# Side-chain changes in a minibinder for Holliday junction resolvase

The target is Holliday junction resolvase: MLKMPENSEPFKILSLDPGSSHVGVSILLDYLDGSDVVIDDSFTVHLKDSHPHYAEFGDLHGNRVIRLMQLGDAVLDLCRTHRPHAIIVEANYLGRFATAFAALVECVAMVRSAVYMYDPFLPLYQVDPSSAKINAGMERIKGTDKEDVRRAMRNRKGIVWNVNLDELDEHSVDACAIGVYCADHITPRVMPAEPIKKVKKVKVKKERKKRRRGKKR

Our starting minibinder is: MSEREERLKQIAVLAYKNIMQNLTDFVAPLSAIEEHVPGLSEEARREIEELKAIIRRIYEKIKEELKEAQ

Every structure and binding effect we consider here is inferred by computation, and none has been measured.

## R4E/A15G/I62W

We begin with R4E/A15G/I62W, and predicted binding is greatly reduced. In the starting binder, Arg4 hydrogen-bonds to the target backbone at Asn7, Glu9 and Tyr31, Ala15 rests against target Leu2 and Pro123, and Ile62 meets target Phe121. The variant cannot be placed reliably. Losing arginine's hydrogen bonds or loosening the helix with glycine could be responsible, but we cannot separate the changes.

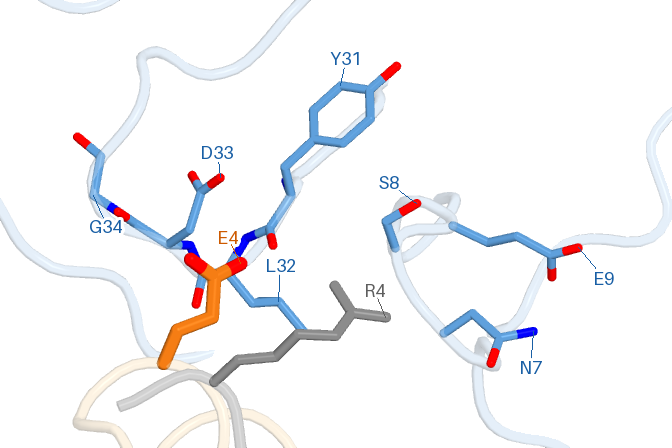
R4E overlaid on the earlier pose near target Asn7, Glu9 and Tyr31, with the old side chain gray, the new one orange and target residues blue. In every panel, a dashed line is a polar contact in that particular model; only those that persist from model to model count as bonds in the text.

## I55V

I55V is predicted to be neutral. On the binder's second helix, Ile55 only grazes target Tyr116. Valine packs against that ring, while binder Ile11 loses target Pro188. The start remains the running best.

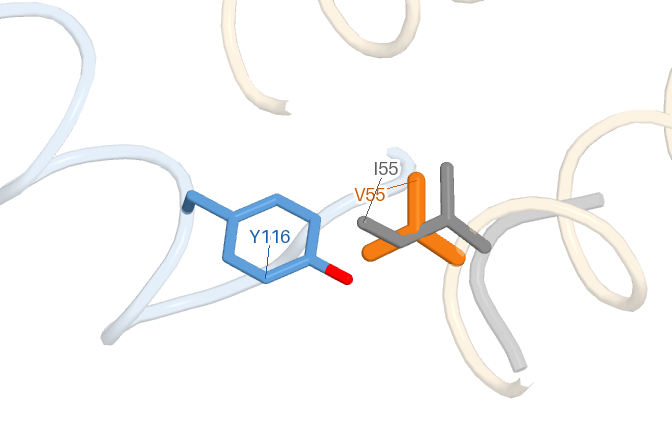
I55V beside target Tyr116.

## Q10P/A12T/I58H

The calculation strongly disfavors Q10P/A12T/I58H. Binder Gln10 and Ala12 make only glancing contacts, whereas Ile58 lies against target Pro120 and Phe121. No dependable complex emerges for the variant. Proline inside the first helix is a plausible culprit, since it interrupts backbone hydrogen bonding, though it is not tested alone.

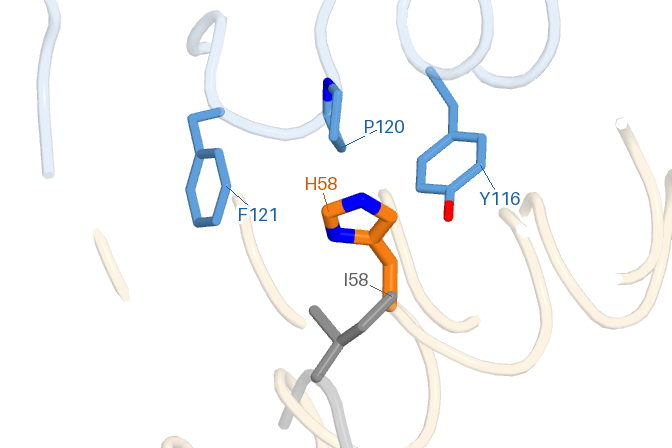
I58H with target Tyr116, Pro120 and Phe121.

## N18Y

With N18Y, the design ranks far worse. Binder Asn18, on the first helix, fits against target Pro123 and Tyr125 and hydrogen-bonds to the backbone of Leu124 between them. Tyrosine may be too bulky here, but its placement is too uncertain to tell us.

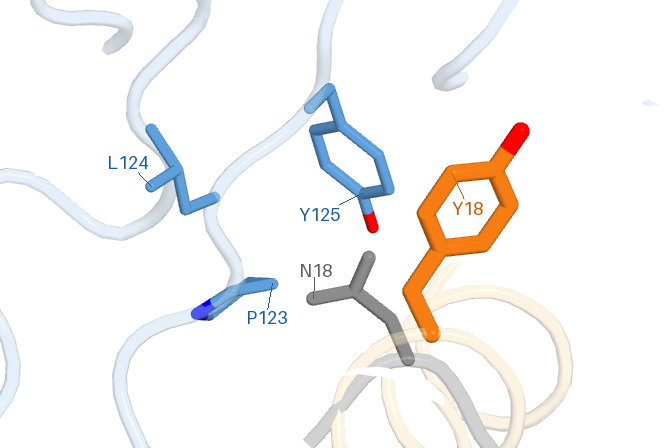
N18Y beside target Pro123, Leu124 and Tyr125.

## Q21E

Q21E leaves predicted binding essentially unchanged. Neither glutamine nor glutamate keeps a stable target contact at this first-helix position, which may be why the added charge matters little. Binder Ile11 again loses target Pro188, and we keep the start.

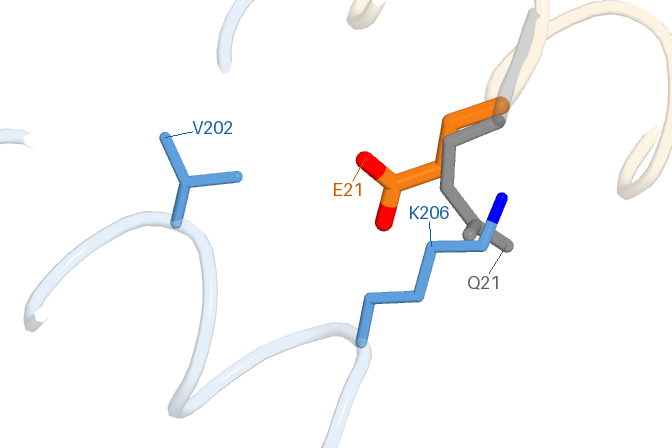
Q21E with target Val202 and Lys206, the old binder overlaid on the new pose.

## I19W

Next comes I19W, predicted to be highly deleterious. Binder Ile19 nestles against the target loop of Phe121, Leu122 and Pro123. Tryptophan is also hydrophobic, yet gives no trustworthy binding arrangement, suggesting that this spot has limited room.

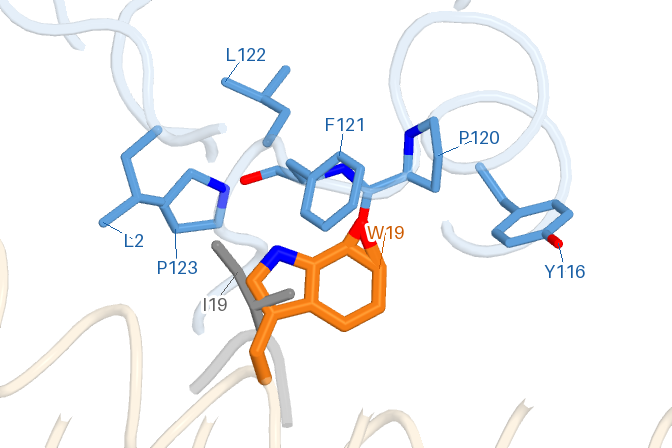
I19W at target Phe121, Leu122 and Pro123.

## I11F

Predicted binding is sharply reduced by I11F. Binder Ile11 sits among target Met4, Phe11, Leu32, Thr187 and Pro188, a largely nonpolar pocket. The calculation cannot settle where the variant sits, so we can only infer that a rigid ring crowds the pocket.

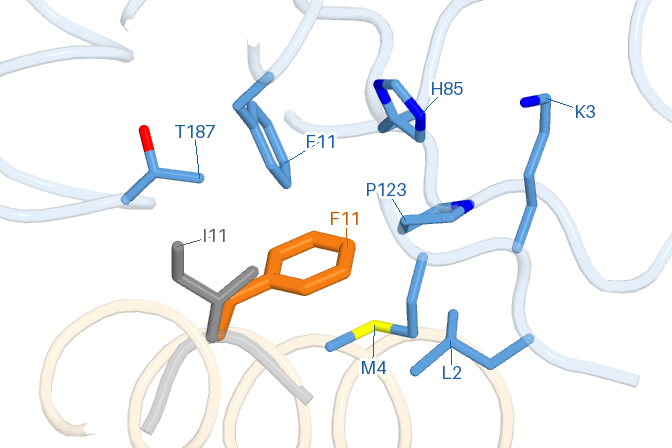
I11F among target Met4, Phe11 and Thr187.

## R4H/R7Q/I11S

R4H/R7Q/I11S ranks far worse than the running best. Besides altering binder Arg4 and Ile11, it removes Arg7, which forms a salt bridge with target Asp30 and hydrogen-bonds to the backbone of target Pro188. We get no reliable view of the new contacts. Shortening both arginines and putting a polar serine in the pocket could each contribute.

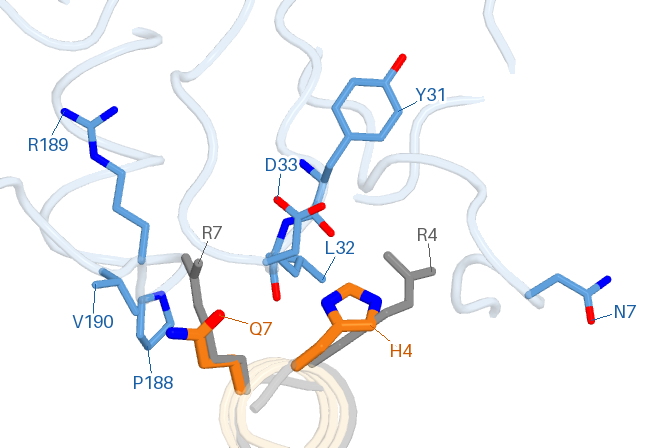
R4H and R7Q overlaid on the earlier pose near target Asn7, Tyr31, Leu32 and Pro188.

## N18W

N18W is heavily disfavored by the calculation. Tryptophan contacts target Tyr125 and Gln126, giving up asparagine's contact with Pro123 and its hydrogen bond to Leu124. Farther away, binder Arg7 loses its salt bridge, Ala15 its backbone hydrogen bond to target Tyr125, and Arg4 its contact with target Leu32. The large ring may be shifting the whole helix. The start is still our running best.

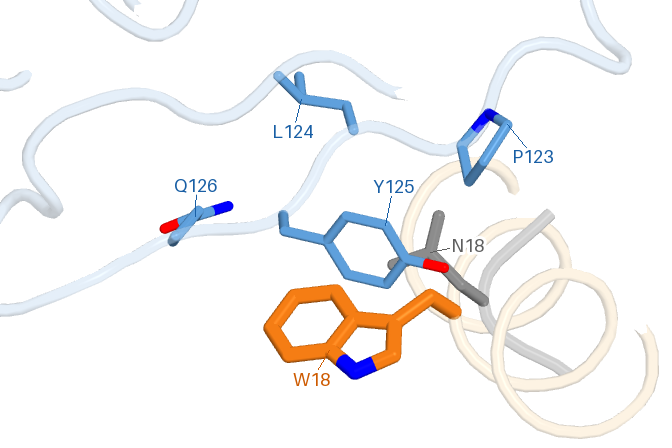
N18W along target Pro123 to Gln126.

## I62A

With I62A, predicted binding is improved. Alanine keeps this second-helix position in contact with target Phe121, and binder Tyr16 and Lys61 now reach that ring too. Binder Ile55 gains target Tyr116, although Ile11 loses target Pro188. The smaller side chain probably lets its neighbors settle closer. We carry I62A forward.

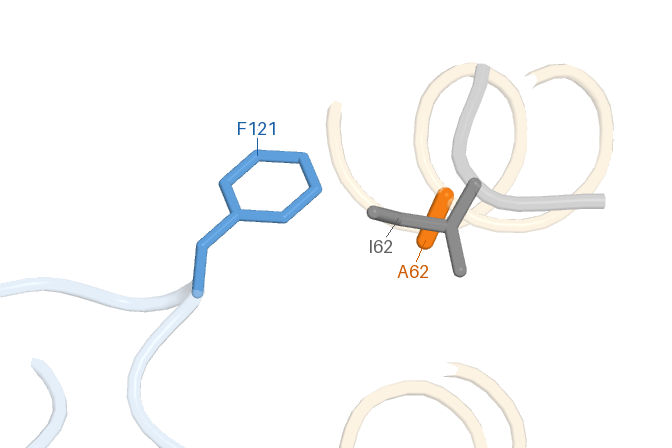
I62A beside target Phe121.

## I11V

I11V is predicted to be deleterious. Valine retains target Met4, Phe11 and Thr187 but no longer reaches Leu32. Down the helix, binder Asp25 loses its salt bridge and packing with target Arg112, and binder Phe26 loses target Ser113. Valine seems to underfill a pocket that phenylalanine may overfill, so isoleucine stays.

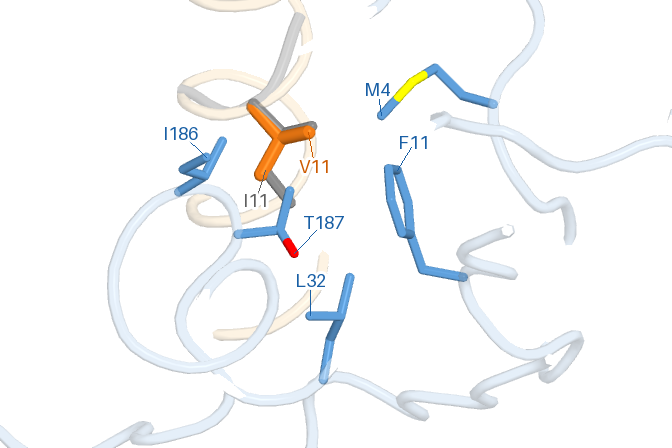
I11V among target Met4, Phe11, Leu32 and Thr187.

## I54A

The calculation favors I54A. Both isoleucine and alanine only brush target Tyr116 from the second helix. The new contacts are distant, binder Glu3 with target Met191 and binder Gln10 with target Val190, so the local contacts do not explain the gain. I54A joins I62A in the running best.

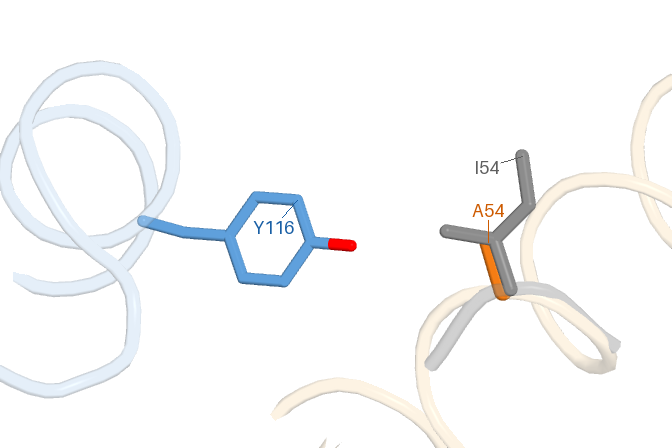
I54A near target Tyr116.

## Q10F/Y16M/N18M

Q10F/Y16M/N18M ranks about level with the running best. Binder position 10 trades target Val190 for Pro188 and Met191, while Met16 preserves tyrosine's contacts with target Leu2 and Phe121. Binder Met18 lies along target Pro123, Leu124 and Tyr125 without asparagine's hydrogen bond. Its flexibility may allow a fit that rings cannot manage, though the changes could offset one another. We keep none of them.

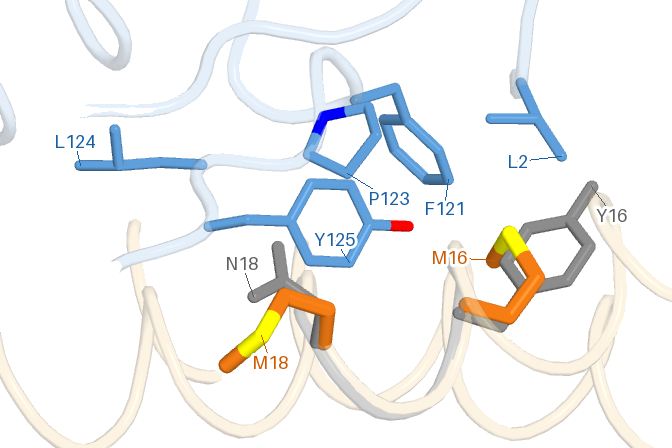
N18M and Y16M with target Leu2, Phe121 and Pro123 to Tyr125.

## E6R/N18T/F26K

E6R/N18T/F26K is predicted to be beneficial. Binder Glu6 skims target Val190, whereas Arg6 has no lasting partner. Binder Thr18 still meets target Pro123 and Tyr125 but lacks the hydrogen bond to Leu124, against which binder Asn22 now packs. Binder Lys26 keeps target Tyr116 but gives up phenylalanine's contacts with Arg112 and Ser113. Compact threonine may suit this surface, but no single change can take the credit. All three enter the running best.

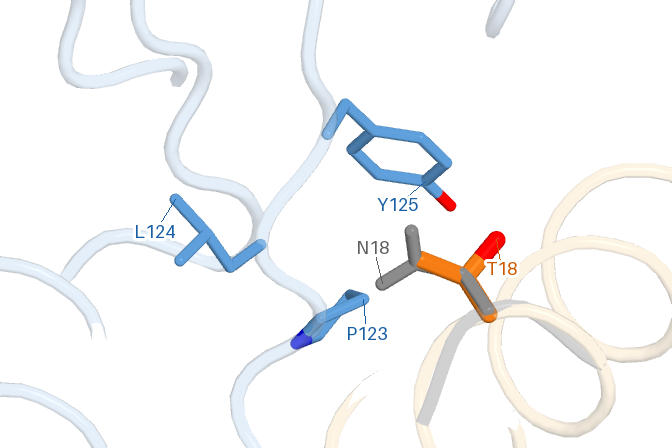
N18T beside target Pro123, Leu124 and Tyr125.

## E3S

After E3S, predicted binding is about the same. Binder Glu3 touches target Val190, while serine finds no consistent partner, and binder Arg7 also loses Val190. These peripheral contacts appear dispensable. We retain Glu3.

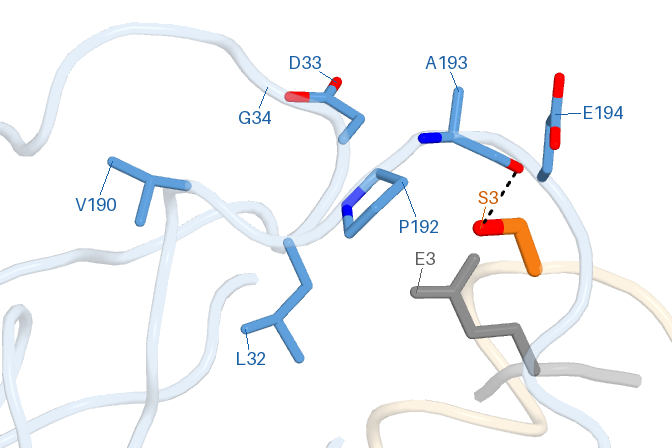
E3S near target Leu32, Asp33 and Val190.

## K61M

The calculation is indifferent to K61M. Lysine and methionine both lean on target Phe121 from the second helix, suggesting that the nonpolar part of the side chain supplies the contact. The running best stands.

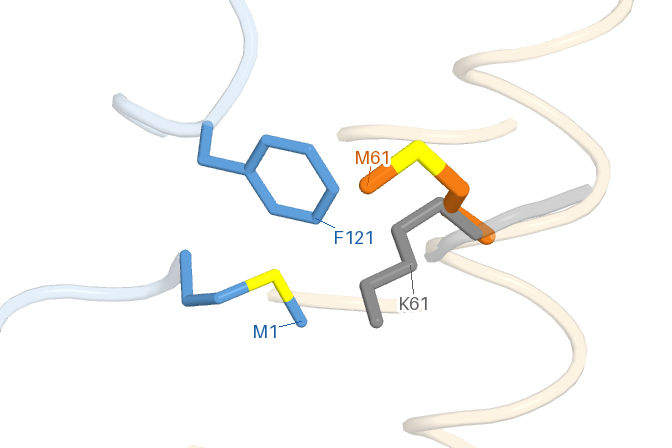
K61M with target Met1 and Phe121.

## I58H/K61Q/K63E

I58H/K61Q/K63E comes out neutral in the prediction and is not carried forward. Binder His58 keeps isoleucine's contacts with target Tyr116, Pro120 and Phe121 and adds a hydrogen bond to Tyr116. Binder Gln61 still meets target Phe121, and position 63 has no stable contact either way. This hints that histidine is not the main problem in Q10P/A12T/I58H, although the surrounding sequence differs.

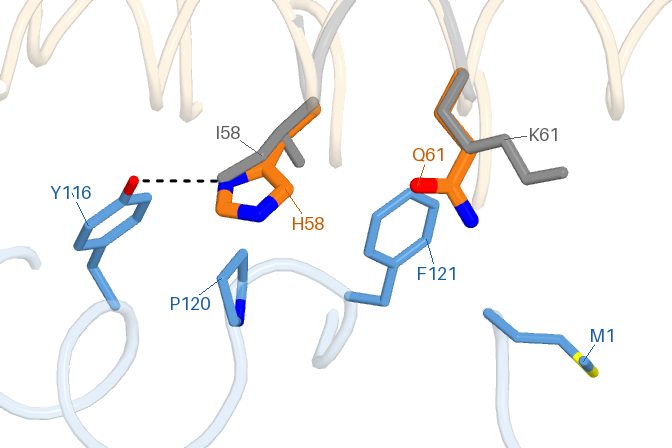
I58H and K61Q with target Met1, Tyr116, Pro120 and Phe121.

## E6R/N18T/F26K/I54A/I62A

The best design overall combines E6R/N18T/F26K/I54A/I62A. It ranks far better than the start, and its interface is predicted with confidence.

Its sequence is: MSERERRLKQIAVLAYKTIMQNLTDKVAPLSAIEEHVPGLSEEARREIEELKAAIRRIYEKAKEELKEAQ

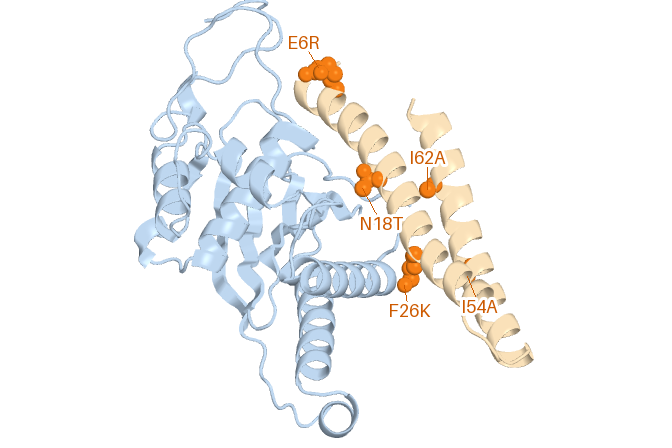
The final complex, with the target pale blue, the binder pale orange and side chains that differ from the start as orange spheres.

So what does this target want? In the models, the binder's first helix carries most of the interface. Arg4 donates hydrogen bonds to the target backbone and Arg7 pairs with target Asp30, although neither arginine is changed alone. Binder Leu8, Ile11, Leu14, Ala15 and Ile19 form a nonpolar face, and the second helix covers target Tyr116 and Phe121 through positions 55, 58, 61 and 62.

The predictions favor isoleucine at binder positions 11 and 19, a compact residue such as threonine or asparagine at 18, and alanine over isoleucine at 54 and 62. They tolerate the alternatives tried at 3, 21, 55 and 61. They disfavor aromatic rings at 11, 18 and 19, a smaller side chain at 11, and combinations that remove the interface arginines or put proline or glycine into the first helix.